Target: addiction module antidote protein, HigA family, from Acidobacteriota bacterium (possibly a single domain of it): MARLKPIHPGEILREEFMVPLHLNANKLALALHVPAPSIYEIVKEERGISAEMALRLGYVFGTTPDFWLNLQSEFDLRVVRNQKEAKVKNQVRPLEVHG

Starting nanobody, numbered sequentially along the chain: QVQLVESGGGLVQAGGSLRLSCAVSGRTFNTVGTGWFRQAPGKEREFVATIFSRTGFTLYADSVKGRFTISRDTAKNMVFLQMNSLKIEDTALYYCAVQRFGPVPGAPIPRVKTYWGQGTQVTVSS

Nothing was measured: all structures and effects on binding are a model's predictions.

## Mutant 1: T55I and R111H

With T55I in CDR2 and R111H in CDR3, the nanobody underperformed the starting design in silico. T55 had rested against the target's E11, I12, E15 and E16, hydrogen-bonding to E16 through both backbone and side chain. Isoleucine, lacking a hydroxyl, kept the backbone bond but lost the other, along with the E11 contact. Neither residue at 111 engaged the target steadily, making position 55 the likelier cause.

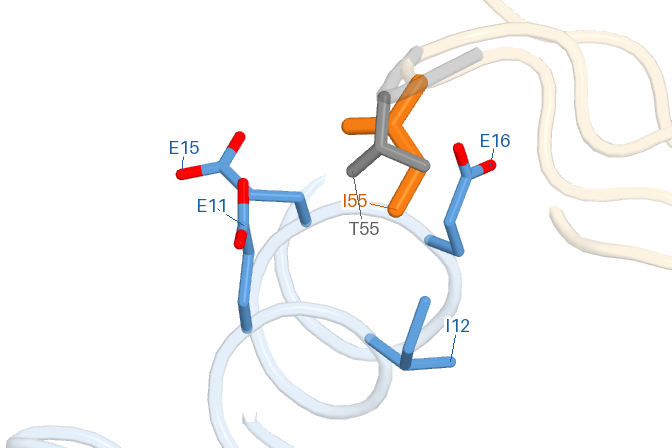
T55I, with the old side chain in gray, the new one in orange and the target's E11, I12, E15 and E16 in blue. The close-ups each come from a single predicted structure, whose polar contacts are dashed; some don't hold up in repeat predictions, and the text doesn't count them.

## Mutant 2: R54L and R111Y

R54L in CDR2, paired with R111Y, made predicted affinity fall sharply. R54 had formed a salt bridge with the target's E15, hydrogen-bonded to its backbone and lain against V19 and P20. Leucine offers neither charge nor a side-chain donor, a plausible handicap here, but the model could not place this mutant reliably and neither substitution was isolated.

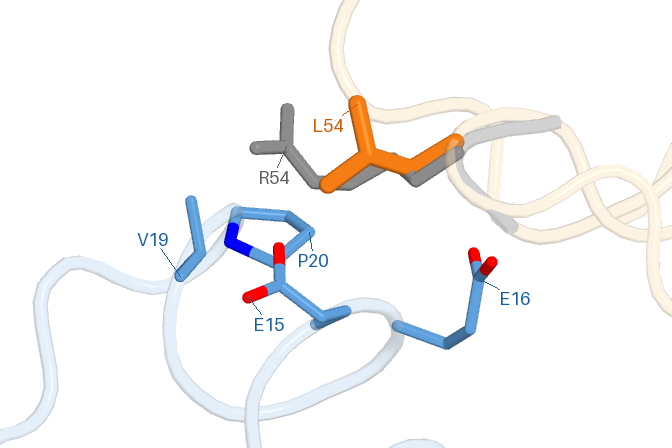
R54L overlaid on the earlier design's pose, with target residues E15, E16, V19 and P20.

## Mutant 3: S53G and R54S

The CDR2 pair S53G and R54S was inferior by the score. S54 preserved hydrogen bonds to the target's E15 and E16, and G53 added a backbone bond to E16. However, the salt bridge and the contacts with V19 and P20 disappeared, suggesting that arginine's charge and reach mattered.

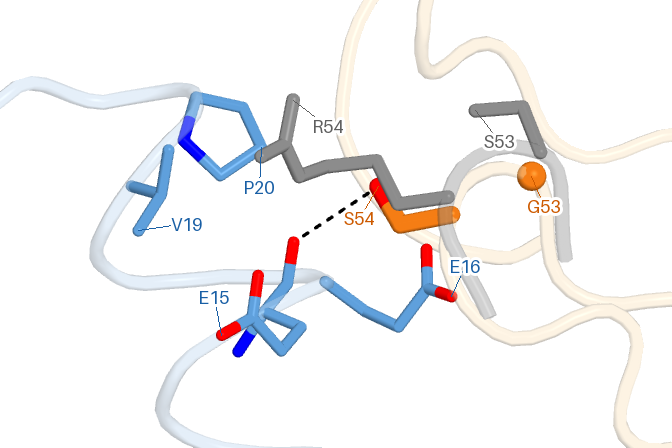
S53G and R54S beside target residues E15, E16, V19 and P20.

## Mutant 4: V104I

V104I in CDR3 left predicted affinity about level. Valine had touched the target's F67, whereas isoleucine found no lasting partner, so that contact seemed dispensable. The starting design remained the running best.

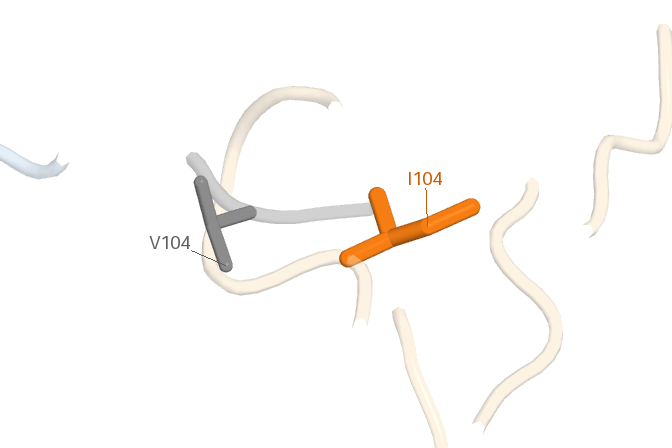
V104I, with the old binder overlaid on the new pose and no target residue near enough to draw.

## Mutant 5: F52V and T55A

Combining F52V and T55A in CDR2 gave a mutant far inferior by the score, with no trustworthy binding geometry. F52 had leaned on the target's E16 and F67. The substitutions removed both its aromatic ring and the T55 hydroxyl, and either loss could have been responsible.

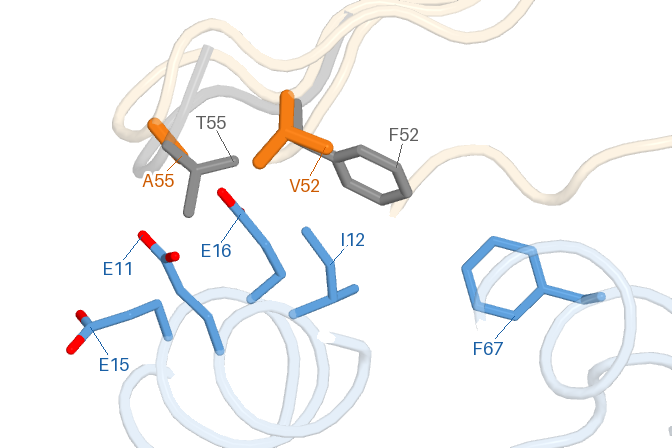
F52V and T55A overlaid on the earlier design's pose, with target residues E11, I12, E15, E16 and F67.

## Mutant 6: T55V

T55V alone underperformed by a wide margin in silico, and its placement on the target was uncertain. Valine has nearly threonine's shape, with a methyl in place of the hydroxyl. This comparison therefore pointed to the side-chain hydrogen bond with the target's E16 as something hydrophobic contact could not replace.

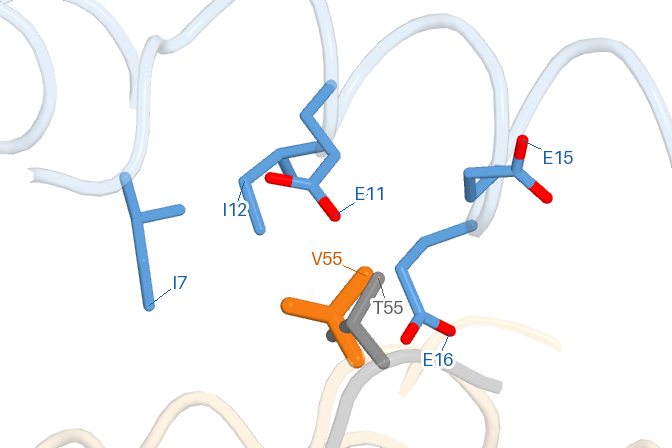
T55V among target residues I7, E11, I12, E15 and E16.

## Mutant 7: T55W and G106V

When T55W was joined by G106V in CDR3, predicted affinity fell steeply. No dependable complex emerged. Tryptophan removed the hydroxyl and probably crowded the space beside the target's I12 and E16. G106 had made no stable contact, though replacing a glycine can also strain a loop.

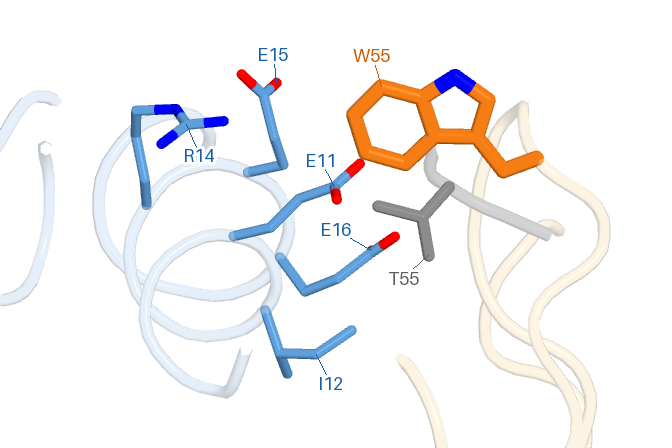
T55W overlaid on the earlier design's pose, with target residues E11, I12, R14, E15 and E16.

## Mutant 8: F57Y and L59M

F57Y and L59M, both in CDR2, together outperformed the starting design in silico. Y57 retained phenylalanine's contacts with the target's I7, I12 and L71, and M59, like leucine, sat against F67. An aromatic ring and a flexible nonpolar chain suit this hydrophobic patch, but the unchanged partners did not explain the gain or assign it to either substitution. This mutant became the running best.

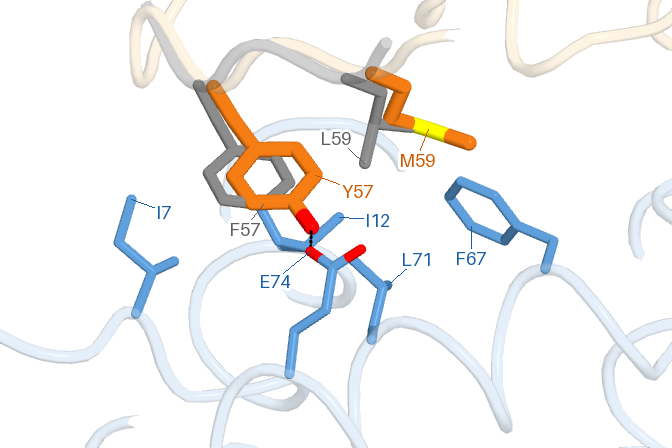
F57Y and L59M with target residues I7, I12, F67, L71 and E74.

## Mutant 9: F52Y and P105L

With F52Y in CDR2 and P105L in CDR3, the design was far inferior to the running best by the score. Tyrosine met the same target residues as phenylalanine, I12, E16 and F67, while position 105 lost only a glancing contact with F67. So little change left the drop unexplained. A poorly accommodated hydroxyl or a loop loosened without its proline were both possible.

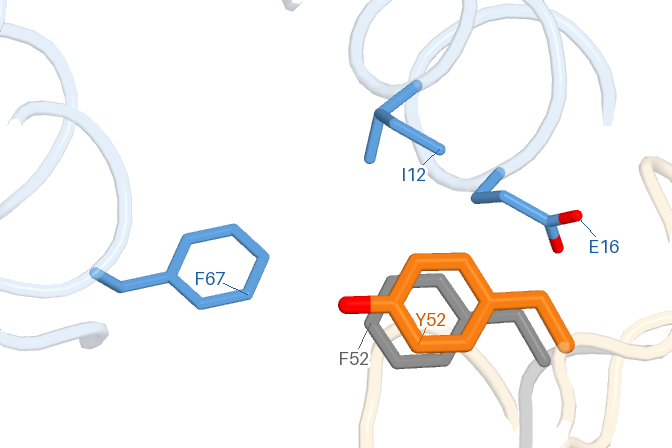
F52Y against target residues I12, E16 and F67.

## Mutant 10: F101S

The CDR3 substitution F101S scored about the same as the running best and was not kept. Phenylalanine had contacted the target's L21, and serine touched neighboring P20 instead. A large hydrophobic ring was apparently not essential here.

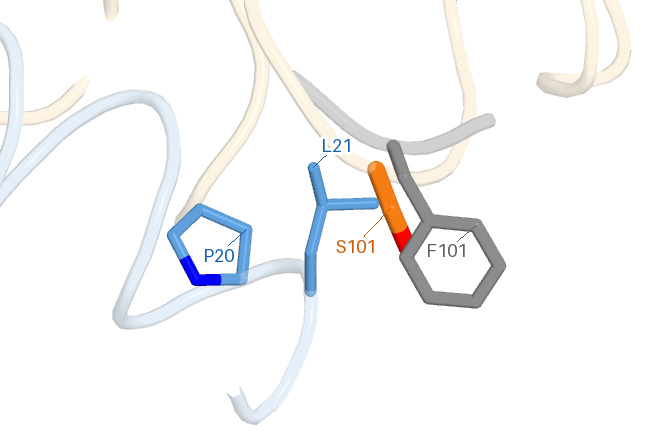
F101S near target residues P20 and L21.

## Mutant 11: R54S and Y57W

Introducing R54S and Y57W into CDR2 caused a large fall in predicted affinity. Serine could not sustain the salt bridge to the target's E15, and tryptophan may have been too bulky for tyrosine's place against I7, I12 and L71. The modelled arrangement was too uncertain to check either idea.

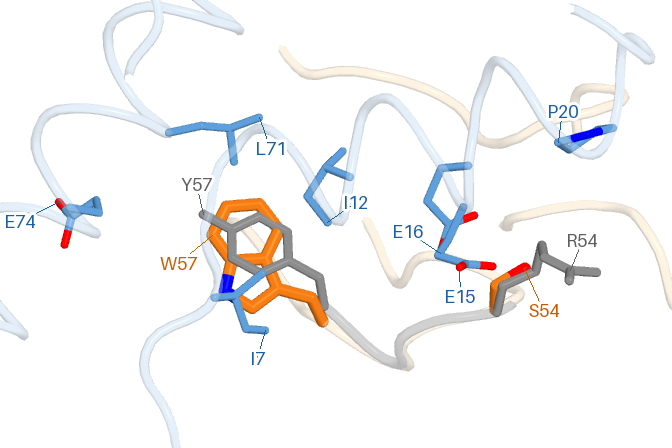
R54S and Y57W with target residues I7, I12, E15, E16, P20, L71 and E74.

## Mutant 12: F52Y and R54S

The mutant carrying F52Y and R54S underperformed badly in silico and could not be positioned with confidence. It added a polar group to the ring beside the target's I12 and F67 while removing the positive charge near E15. Both substitutions had appeared in other lower-scoring pairs, but neither was tested alone.

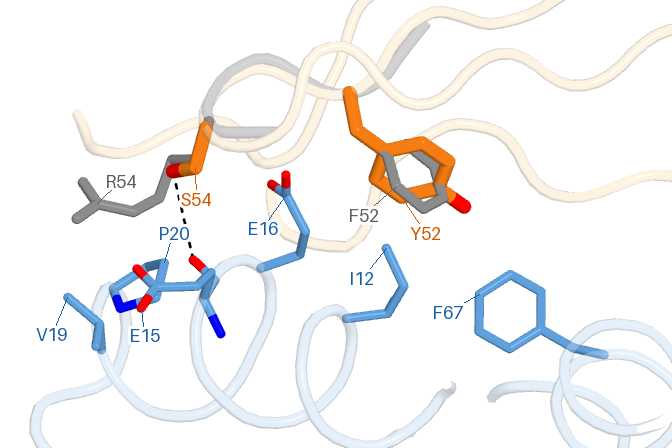
F52Y and R54S with target residues I12, E15, E16, V19, P20 and F67.

## Mutant 13: P110A

P110A in CDR3 raised predicted affinity. Proline had lain against the target's G62, whereas alanine only grazed L21, V60 and F61. The larger changes were elsewhere, as the nanobody resettled: its V32 reached the target's F17, I109 reached L23, and M59 moved from F67 to L71. Releasing proline's backbone constraint probably let the loop fit the hydrophobic surface better. This became the running best.

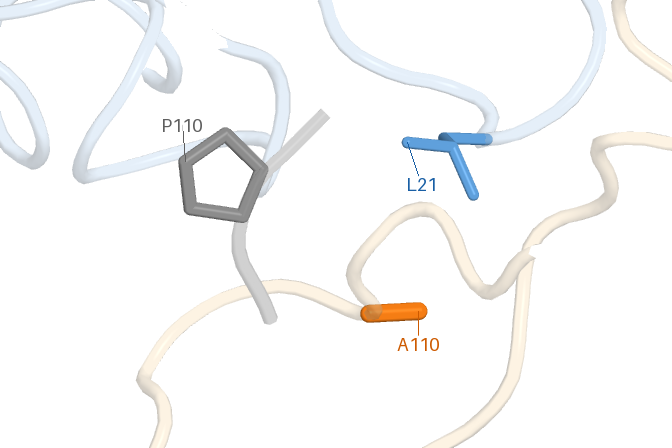
P110A beside target residue L21, with the old binder overlaid on the new pose.

## Mutant 14: T55I and R111K

T55I together with R111K proved far inferior by the score. Isoleucine again lost the side-chain bond to the target's E16. In this running best, R111 also touched the target's F61 and hydrogen-bonded to the Y59 backbone, and lysine kept neither interaction despite its matching charge. The binder shifted, with M59 returning to F67 and I109 leaving L23, A31 and F61. Both loops thus lost contacts, and either substitution may have contributed.

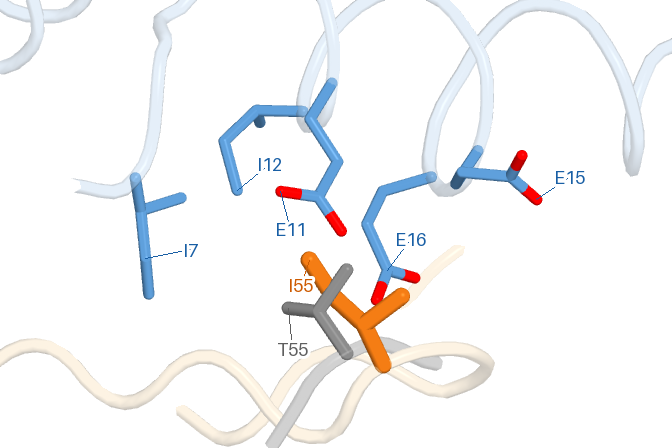
T55I among target residues I7, E11, I12, E15 and E16.

## Mutant 15: R54Y and Y57V

After R54Y and Y57V in CDR2, predicted affinity fell a long way. Y54 still touched the target's E16 and P20 but lost arginine's hydrogen bond to the E15 backbone. V57 kept I7 and I12 but no longer reached L71. The pair seemed to weaken both the polar and hydrophobic contacts of the loop.

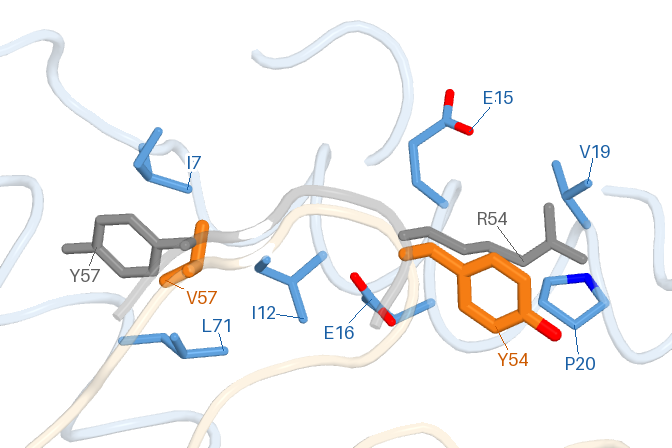
R54Y and Y57V with target residues I7, I12, E15, E16, V19, P20 and L71.

## Mutant 16: V32E

V32E in CDR1 underperformed in silico. Valine had rested on the target's F17, a nonpolar partner ill suited to a carboxylate, and glutamate made no persistent contact. As the nanobody moved, M59 regained F67, but I109 left L23 and A31, and framework residue K65 lost its salt bridge to the target's E74.

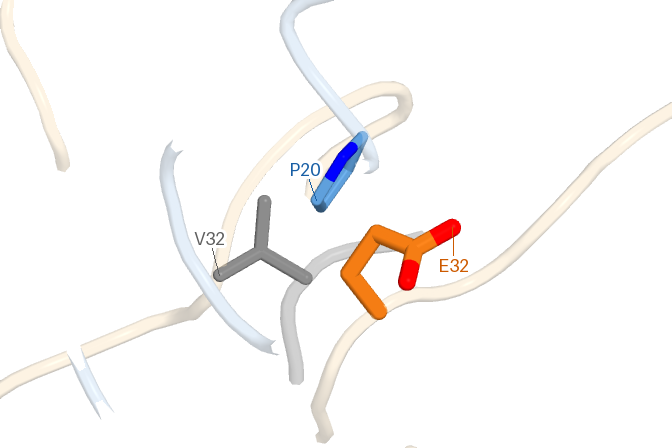
V32E near target residue P20, with the old binder overlaid on the new pose.

## Mutant 17: G56N

G56N in CDR2 lowered predicted affinity. Both residues merely brushed the target's E16, so direct contacts explained little. The binder repositioned, bringing T31 onto the target's P20 but losing the contacts of V32 with F17, M59 with L71 and I109 with L23. Glycine may have allowed a loop shape that supported those contacts.

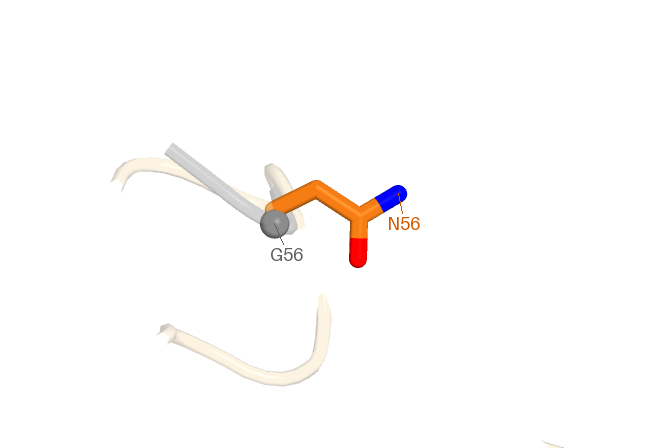
G56N, with no target residue near enough to draw.

## Mutant 18: V112R

The CDR3 mutant V112R was inferior by the score. V112 had shared a backbone-to-backbone hydrogen bond with the target's F61, which vanished with arginine. The complex rearranged: V104 gained F67, while V32, M59 and K65 lost the target's F17, L71 and E74, respectively. Valine favors an extended backbone and may have held this segment in position.

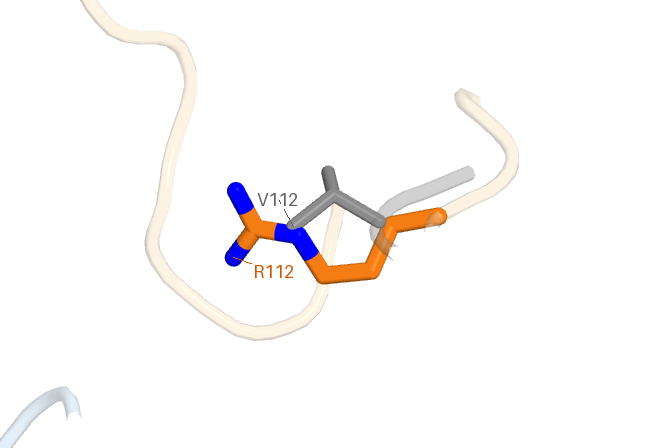
V112R, with the old binder overlaid on the new pose and no target residue near enough to draw.

## Mutant 19: Q99K and A110E

Q99K and A110E, both in CDR3, outperformed the running best in silico and were kept. Position 99 had no consistent target contact before or after. E110 lay against the target's L21, which alanine had only skimmed, perhaps using the nonpolar stem of its side chain. No salt bridge appeared at either position, and the gain could not be credited to one substitution.

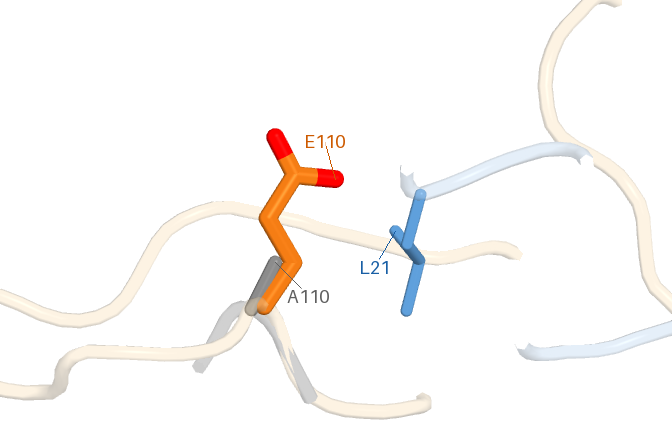
A110E beside target residue L21.

## What the predictions favored

The best design overall carried F57Y, L59M, Q99K and P110E, the last reached by way of alanine. It was far superior to the start by the score, and its interface was modelled with confidence.

Final sequence: QVQLVESGGGLVQAGGSLRLSCAVSGRTFNTVGTGWFRQAPGKEREFVATIFSRTGYTMYADSVKGRFTISRDTAKNMVFLQMNSLKIEDTALYYCAVKRFGPVPGAPIERVKTYWGQGTQVTVSS

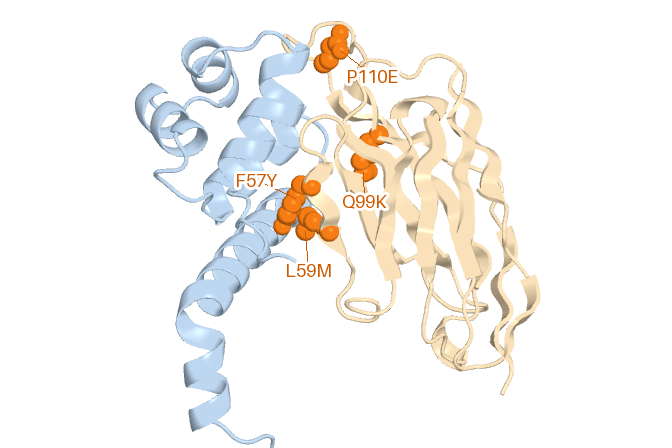
The final complex, with the target in pale blue, the binder in pale orange and side chains that differ from the start as orange spheres.

At the target's acidic E15 and E16, the predictions favored hydrogen-bond donors in CDR2. The clearest case was the small, hydroxyl-bearing T55. Arginine was preferred at 54, where it finally formed a salt bridge with E16, although its replacements were only tested in pairs.

The target's hydrophobic I7, I12, F67 and L71 were best met by phenylalanine at binder position 52, tyrosine at 57 and methionine at 59. Nonpolar V32 covered the target's F17, and framework K65 paired with E74, despite the like charge of the binder's D62 nearby.

In CDR3, the favored arrangement put hydrophobic I109 against the target's L23, A31, V60 and F61, with R111 and V112 bonded to the backbone of Y59 and F61. It followed the removal of proline at 110. Positions 101 and 104 tolerated the changes tried in earlier designs.

The predictions argued against a nonpolar residue at 55, an acidic one at 32, asparagine at 56 and arginine at 112. Less conclusively, they also discouraged replacing F52, R54 or R111, or putting tryptophan or valine at 57.